Reading a nanobody's interface with a bacterial toxin

The starting design is a nanobody set against a bacterial toxin, or possibly one domain of it.

Target: MIVWDEKKNIKLKLERNISFETVSDIILNKQYLDILDNPSRADQNLFVIEVNKYIYAVPFIIDKESNIVLKTIFPSRKLNKKYGGKND

Starting binder: QVQLQESGGGLVQAGGSLRLSCAASGSLSSIDWLGWYRQAPGKEREQVAGIFSGGVTLYADSVKGRFTISRDNDTVYLQMNSLKPEDTAVYYCAALQFSLTYGGYVTNYWGQGTQVTVSS

The predicted pose of the binder on its target:
């Protein structure tokens, strides 16, 4: 399954206008741009996704029951330069 | 349905090597992640190594530098070098498959396990 902390999800909706539901749909449709190592957390990987023409990183783990656990969603200027096309 | 078939387990002396294989069959859909778990008697199951279809890997700290996971389509291998008695466990292959049916979901599959025994 793809799972997450709903308290974190509510915070993301309020603070960043993005949700784990949106990210989960992108992942399940295989519309993520890449999967990377997480340089800040060796125990995690990152999905690279595009939402509304901006690039986000989504740290995740695969747990001991083989669930995908989404940790957070953050915008990334560095990844946007690498994966995003500039609109200007 | 996906079926997972493990092979390559056995008895080996400490310092030796084994190569585990796991072949996925059944569904024509690609498998998005393949990995190895292990469970020793009286311990919780732990993830050993995993690999995504794009080649990104992750290893448990206890096996880094000694174990190598690799993937050829829907077959995954675990090369286990410099084996220690602490590596004795039943090793399980696991797979994740993303499905778009009726709103999408992740399906997980498990093999039956193969015994690895490392004697001192």
């Amino acid at each position: 399954m793809i799972v997450w902390d709903e308290k974190k999800n509510i915070k993301l909706k309020l603070e960043r206008n993005i949700s784990f539901e949106t990210v989960s749909d992108i992942i399940l449709n295989k519309q993520y741009l890449d999967i990377l190592d997480n340089p800040s957390r060796a125990d995690q990987n990152l999905f690279v996704i595009e939402v509304n023409k901006y690039i986000y990183a989504v740290p995740f783990i695969i747990d001991k029951e083989s669930n995908i656990v989404l940790k957070t969603i953050f915008p990334s200027r560095k990844l946007n330069k690498k994966y995003g096309g500039k609109n200007d | 349905q996906v079926q997972l078939q493990e092979s390559g387990g056995g008895l080996v002396q400490a310092g030796g090597s084994l190569r585990l294989s796991c072949a996925a069959s059944g569904s024509l859909s690609s498998i998005d992640w393949l990995g190895w778990y292990r469970q020793a008697p009286g311990k919780e199951r732990e993830q050993v190594a995993g690999i995504f279809s794009g080649g990104v890997t992750l290893y448990a700290d206890s096996v880094k530098g000694r174990f190598t996971i690799s993937r050829d389509n829907d077959t995954v291998y675990l090369q286990m070098n410099s084996l220690k008695p602490e590596d004795t466990a039943v090793y399980y292959c696991a797979a994740l498959q993303f499905s778009l049916t009726y709103g999408g979901y992740v399906t997980n599959y498990w093999g039956q396990g193969t015994q690895v025994t490392v004697s001192s």

Numbering runs sequentially along each chain. The binder's CDR1 loop meets target Lys30 and Ile62, CDR2 lies on the strands around target Ile35, and CDR3 covers the helix bearing target Leu28 and reaches the N-terminus. The framework grips the target's Asp63 to Ser66 turn. All structures and binding effects here come from prediction, not laboratory measurement.

Each variant mutates the parent, meaning the best binder so far, and is compared with it.

Problem: Phe52 in CDR2 rests on target Ile35, Phe60 and Ile62, and Leu100 in CDR3 on target Leu28 and Asn29. Does F52M+L100N make a weaker binder?

Solution: Yes, predicted binding is much weaker, and the parent stays. No reliable placement emerges. Losing an aromatic ring from a hydrophobic patch is a plausible cause, though either mutation could be responsible.

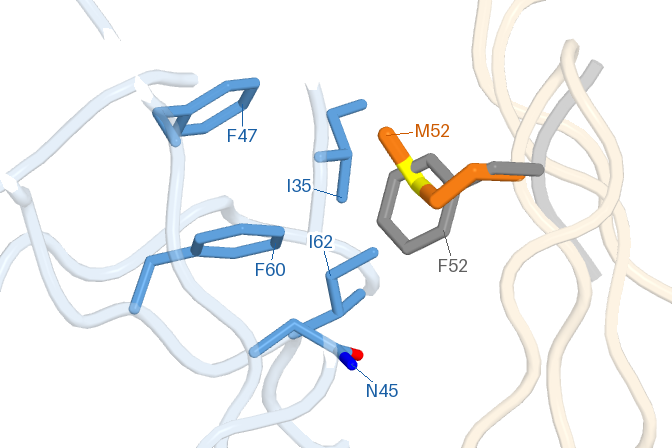
F52M near target Ile35, Phe60 and Ile62, with the old side chain gray, the new one orange and target residues blue. Here and below, any dashes link polar atoms that lie close in one sampled model; only those that persist from model to model count as bonds in the text.

Problem: Leu58 in CDR2 touches target Asp43, and Phe98 in CDR3 nestles among target Ile27, Leu28, Tyr32 and Ile68. Could F52D+L58V+F98I give a tighter hold?

Solution: No, the predicted hold is far looser, with no dependable pose. Both rings go at once, and aspartate probably suits the greasy patch poorly.

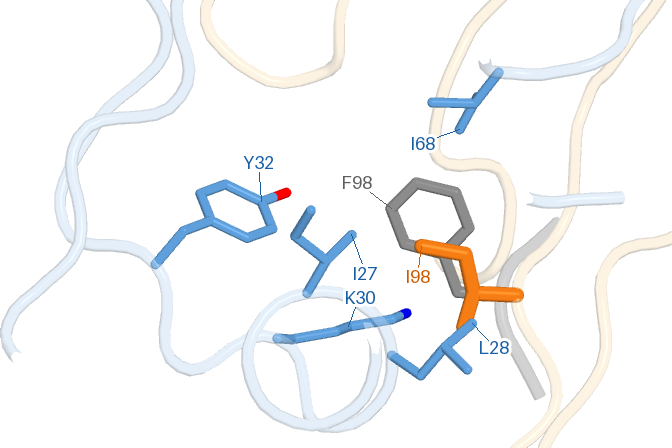
F98I, laid onto the parent's pose, near target Ile27, Leu28, Tyr32 and Ile68.

Problem: Asp32 in CDR1 forms a salt bridge with target Lys30, while Leu96 in CDR3 lies against target Ile62, Ser66 and Ile68. Does D32E+L96H+F98G bind less or more avidly?

Solution: Far less avidly, the prediction says, and its position is uncertain. Glutamate preserves the charge, so the lost hydrophobic packing at 96 and 98 seems the likelier cause.

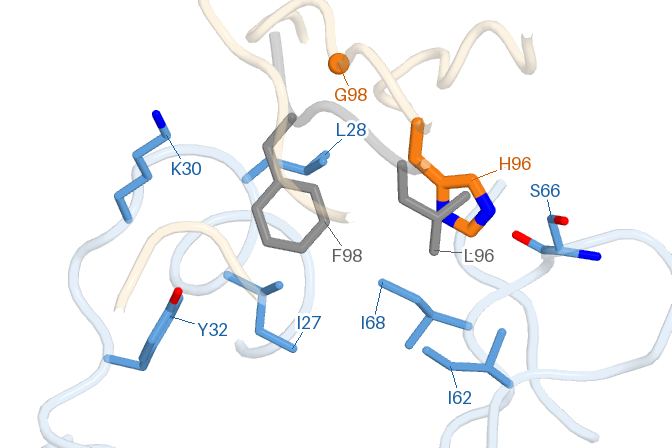
L96H+F98G near target Ile27, Tyr32, Ile62 and Ile68.

Problem: Val56 in CDR2 shares target Ile35 with Phe52. Does F52E+V56F weaken binding?

Solution: Yes, greatly in the model, which cannot place the binder with confidence. A ring at 56 apparently cannot make up for a charge at 52, and may itself be too bulky.

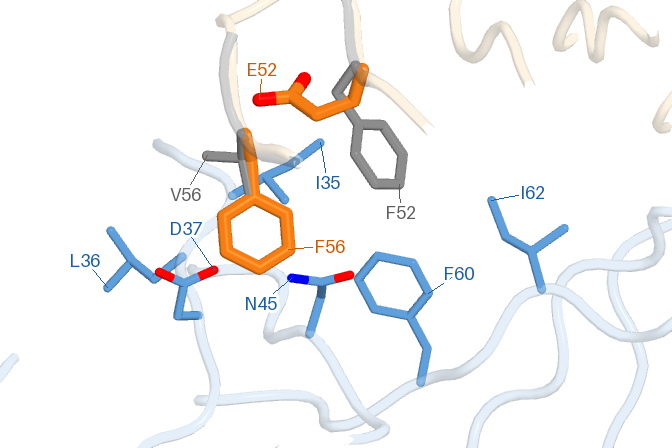
F52E+V56F, laid onto the parent's pose, near target Ile35, Phe60 and Ile62.

Problem: Val106 in CDR3 contacts target Met1 and Ile2. Could V106Y tighten the hold?

Solution: No, the computed hold is looser, so the starting design remains the parent. Tyrosine keeps target Met1, reaches Leu28 and hydrogen-bonds to the Ser66 backbone, but loses Ile2. That loss may outweigh the gains.

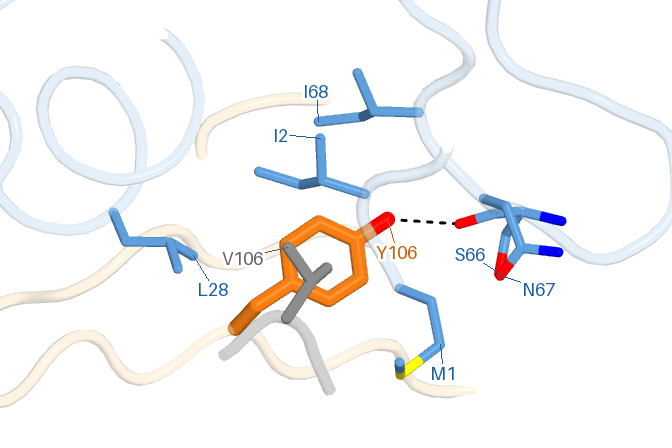
V106Y near target Met1, Ile2, Leu28 and Ser66.

Problem: Nearby Gly104 only grazes target Leu28. Does G104N+V106Y bind less or more avidly?

Solution: More avidly, by prediction, and it becomes the parent. Asn104 hydrogen-bonds to the backbone of target Ile2 and leans on Trp4. Tyr106 now bonds to the backbones of target Met1, Ser66 and Ile68 and also touches Ile2. Since tyrosine alone fares worse, Asn104 makes the difference here, perhaps by pinning the loop so that the ring seats properly.

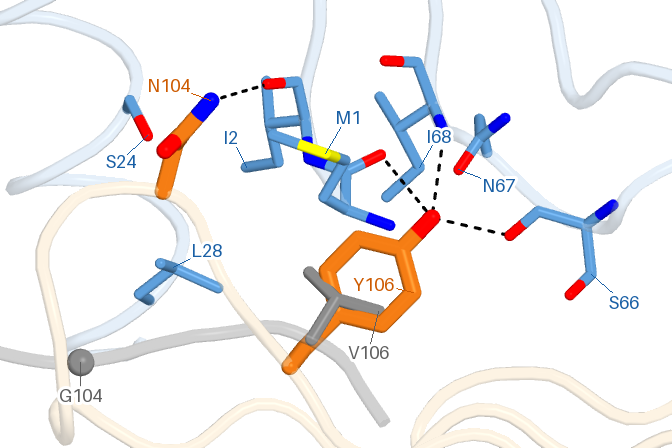
G104N+V106Y near target Met1, Ile2, Ser66 and Ile68.

Problem: Gly54 in CDR2 has no stable target contact, and Leu100 now touches target Asn29. Is G54N+L100P a weaker binder?

Solution: Not weaker but stronger in the prediction, and both mutations carry forward. Asn54 hydrogen-bonds to target Asp34 and the Ile35 backbone, as suits an amide beside an exposed strand. Pro100 keeps the old contact and may stiffen CDR3. Their contributions cannot be separated.

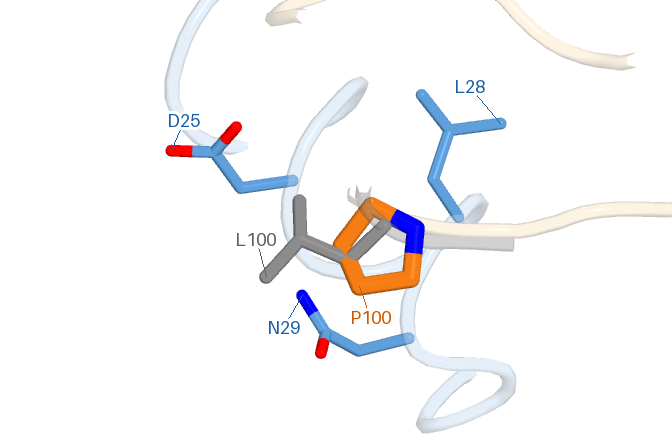
L100P near target Asp25, Leu28 and Asn29.

Problem: Ser30 in CDR1 brushes target Lys30, and Tyr105 in CDR3 rests on target Met1. Could S30Y+Y105M give a tighter hold?

Solution: No, the predicted hold stays similar, and the parent is retained. Tyr30 and Met105 make only glancing contacts, suggesting that both positions are peripheral.

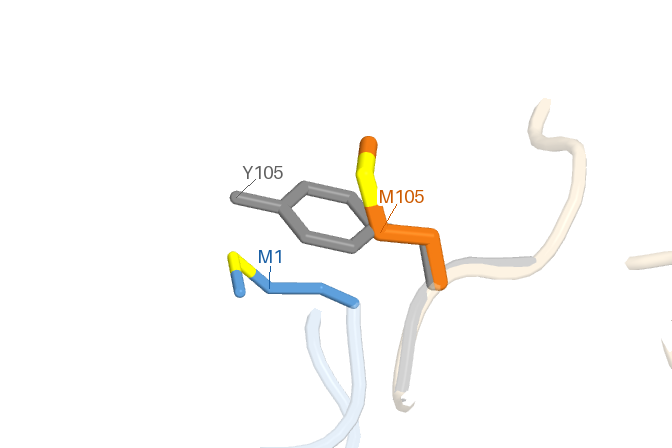
Y105M beside target Met1.

Problem: Val56 now skims target Ile35 to Asp37 and Asn45, while Tyr106 links the target's N-terminus with Ser66 and Ile68. Does V56A+Y106V bind less or more avidly?

Solution: Much less avidly, as modelled. Ala56 settles on target Ile35, but Val106 reaches only target Met1 and Ile2. The missing ring and hydrogen bonds probably account for the drop.

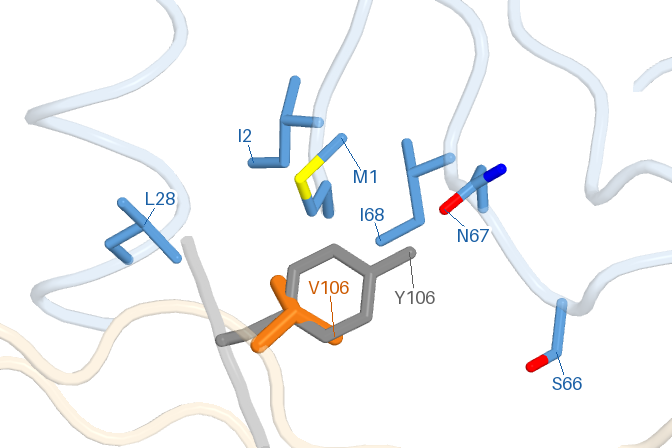
Y106V near target Met1, Ile2, Ser66 and Ile68.

Problem: Leu58 touches target Asp43, and Phe98 fills the hollow formed by target Ile27, Leu28, Lys30, Tyr32 and Ile68. Does L58Y+F98M make a weaker binder?

Solution: Yes, far weaker by prediction. Tyr58 adds no new partner, and Met98 keeps only target Ile27 and Lys30. Asn104 also loses its backbone pairing with target Ile2, so a poorly filled hollow may unsettle the whole loop.

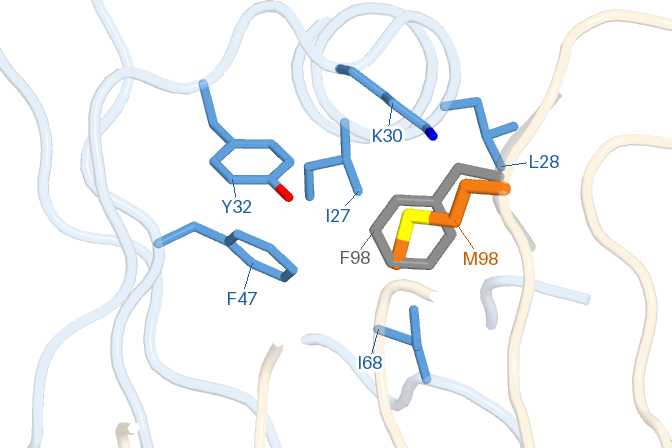
F98M near target Ile27, Leu28, Lys30, Tyr32 and Ile68.

Problem: The binder's Leu28 in CDR1 has no lasting contact, Val56 skims the target's Ile35 strand, and Leu58 meets target Asp43. Could L28I+V56A+L58S tighten the hold?

Solution: Yes, the computed hold is tighter, making this the parent. Ile28 stays uninvolved, Ala56 fits against target Ile35 and Leu36, and Ser58 keeps target Asp43. The backbone of binder Thr57 now hydrogen-bonds to target Asp37 and Asn45, and that of Tyr59 to target Ala42. Smaller side chains plausibly let CDR2 draw closer, although no mutation is isolated.

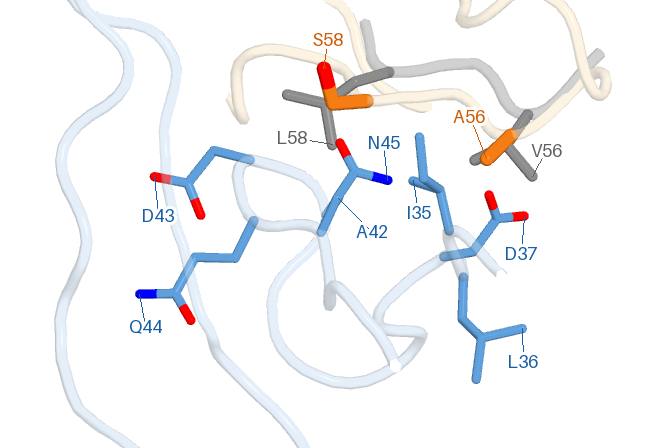
V56A+L58S near target Ile35, Leu36, Asp43 and Asn45.

Problem: Trp33 in CDR1 covers target Ile62, while Thr57 and Tyr59 bind through their backbones. Does W33M+T57L+Y59F bind less or more avidly?

Solution: Far less avidly in the model. Met33 and Leu57 keep their partners, but Phe59 loses the backbone bonds to target Ala42 and Asp43, and framework Tyr37 lets go of target Asp63 and Lys64. The binder may have shifted, though the responsible mutation is unclear.

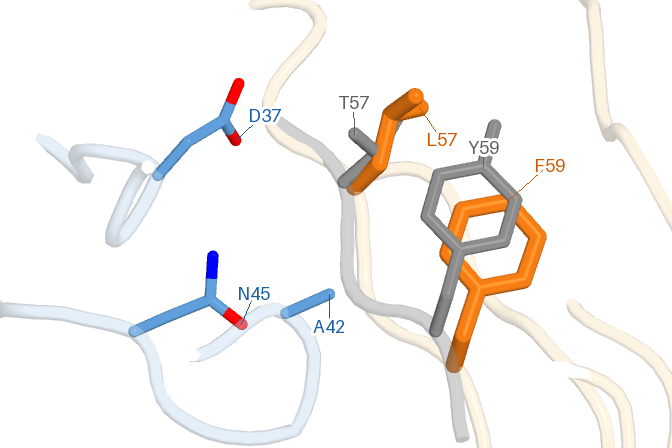
T57L+Y59F near target Asp37, Ala42 and Asn45.

Problem: Phe52 now spans target Ile35, Asn45, Phe60 and Ile62, and Pro100 touches target Asn29. Does F52H+P100G weaken binding?

Solution: Yes, predicted binding is weaker. His52 hydrogen-bonds to target Asn45 but loses Ile62, and Gly100 hardly reaches the helix. A smaller, more polar ring and a floppier loop could both contribute.

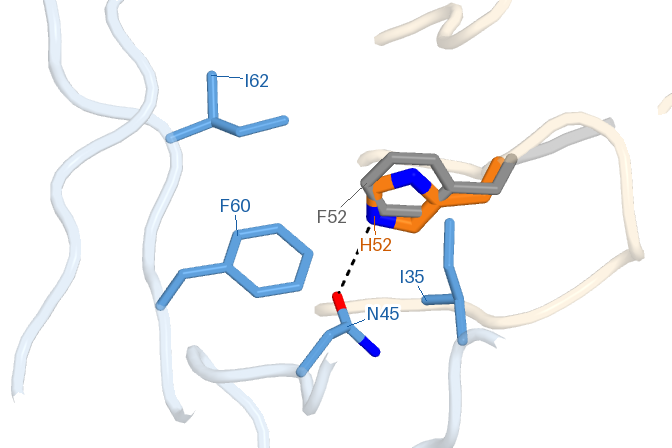
F52H near target Ile35, Asn45, Phe60 and Ile62.

Problem: Gly103 in CDR3 makes only faint contact with target Leu28. Could G103P give a tighter hold?

Solution: Yes, a tighter predicted hold, and Pro103 enters the parent. Contacts do not explain it: proline is just as peripheral, and Leu96 even eases off target Ile62. Proline may restrict the loop to its binding shape.

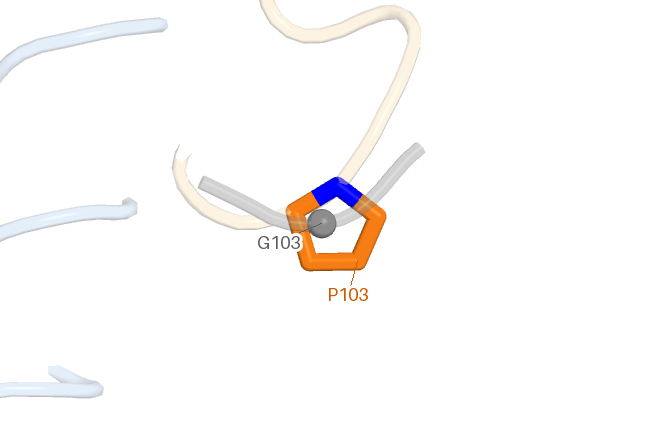
G103P, with no target residue close enough to be drawn.

Problem: Ser58 sits against target Asp43, and Asn108 in CDR3 hydrogen-bonds to target Ser66. Does S58I+N108D bind less or more avidly?

Solution: Much less avidly, by prediction. Ile58 adds target Gln44 and Asp108 keeps its bond, but framework Arg45 loses the backbone of target Lys64. Bulk at 58, or negative charge near target Glu65, may be responsible.

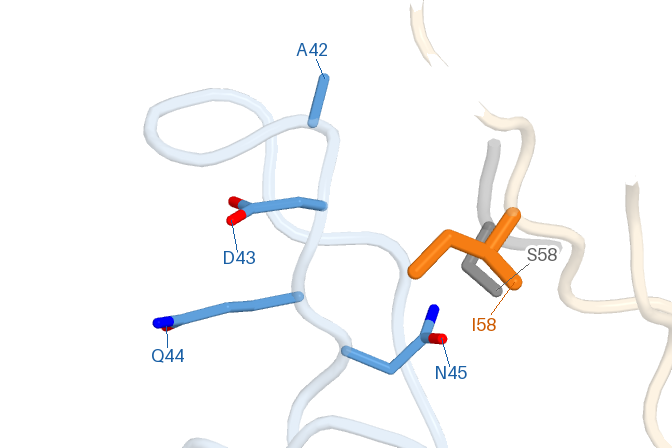
S58I near target Ala42, Asp43, Gln44 and Asn45.

Problem: Ala56 lies on target Ile35 and Leu36, Asn104 bonds to target Ile2 and Ser24, and Tyr106 bonds to target backbone. Is A56M+N104V+Y106F a weaker binder?

Solution: Yes, a far weaker one as computed. Phe106 keeps the packing but, lacking a hydroxyl, loses the hydrogen bonds. Val104 touches only target Leu28. Met56 shifts toward target Asp37, and Thr57 loses its backbone bonds. Any of these losses could matter.

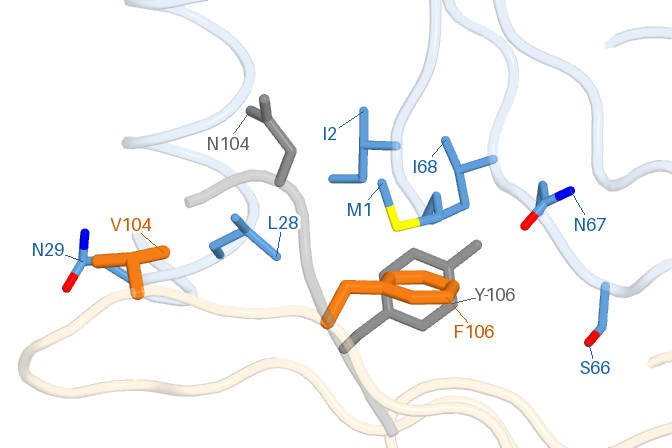
N104V+Y106F near target Met1, Ile2, Leu28 and Ile68.

Problem: Ala56 and Ser58 face target Ile35, Leu36 and Asp43. Could A56S+S58L tighten the hold?

Solution: No, the modelled hold is far looser. Ser56 hydrogen-bonds to target Asp37 and Asn45, and Leu58 spreads over target Asp43 to Asn45, but Tyr59 loses its backbone pairing. Leucine may prop CDR2 away, though serine could share the blame.

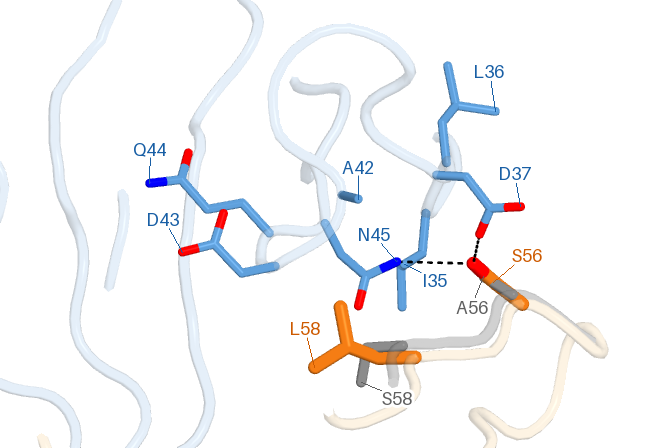
A56S+S58L near target Ile35, Asp37, Asp43 and Asn45.

Problem: Tyr106 nestles among target Met1, Ile2, Leu28 and Ile68, bonding to nearby backbone. Does Y106R bind less or more avidly?

Solution: Less avidly, the prediction says. Arg106 finds no stable contact, and Asn104 loses its hold on target Trp4 and its pairing with Ile2. A flexible, charged chain seems ill suited to this hydrophobic site.

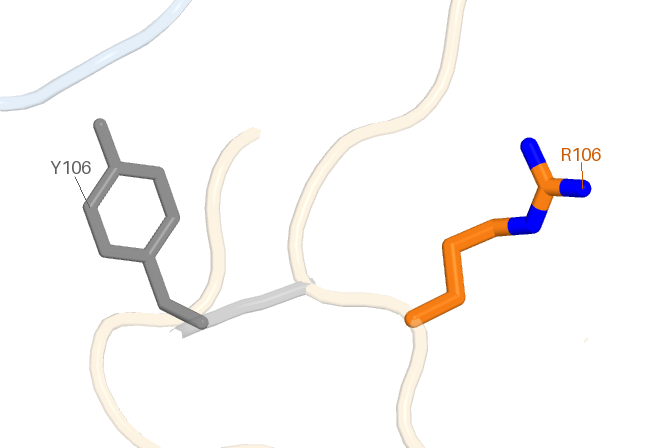
Y106R, with the parent laid onto the new pose and no target residue close enough to be drawn.

Problem: Leu96 now only brushes target Ile62 and Ser66. Does L96E make a weaker binder?

Solution: Yes, predicted binding is far weaker, with no trustworthy pose. Even a lightly touching position can matter, probably because a charge here would be buried beside the target's isoleucines.

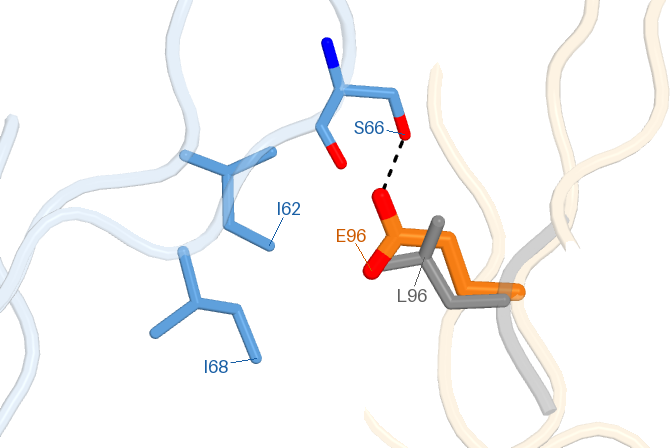
L96E near target Ile62, Ser66 and Ile68.

The best design is the G103P variant, which altogether carries L28I+G54N+V56A+L58S+L100P+G103P+G104N+V106Y. It is predicted to bind far better than the start, with a confidently modelled interface.

Final binder: QVQLQESGGGLVQAGGSLRLSCAASGSISSIDWLGWYRQAPGKEREQVAGIFSNGATSYADSVKGRFTISRDNDTVYLQMNSLKPEDTAVYYCAALQFSPTYPNYYTNYWGQGTQVTVSS

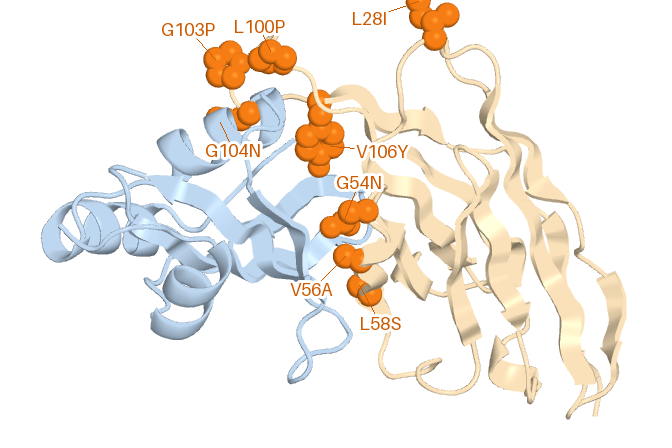
The final complex, with the target pale blue, the binder pale orange and side chains that differ from the start as orange spheres.

The predictions favor a hydrophobic center: Phe52 over target Ile35, Phe60 and Ile62, Phe98 in the hollow by target Ile27 and Tyr32, and an uncharged Leu96, with Trp33 retained on target Ile62. At the target's N-terminus they favor Tyr106 together with Asn104, combining a ring with hydrogen bonds to exposed backbone.

In CDR2 they favor an amide at 54 and small residues at 56 and 58, which appear to let the backbone at 57 and 59 reach the target. In CDR3 they favor proline at 103 and accommodate it at 100. The salt bridges from Asp32 and framework Glu44 to target Lys30 and Lys64, respectively, persist at the edges.

What they disfavor is charge at 96 or 106 and, on evidence from combined mutations, replacing either central phenylalanine or adding bulk at 56 and 58. Extra side-chain contacts seem a poor trade when they cost backbone hydrogen bonds.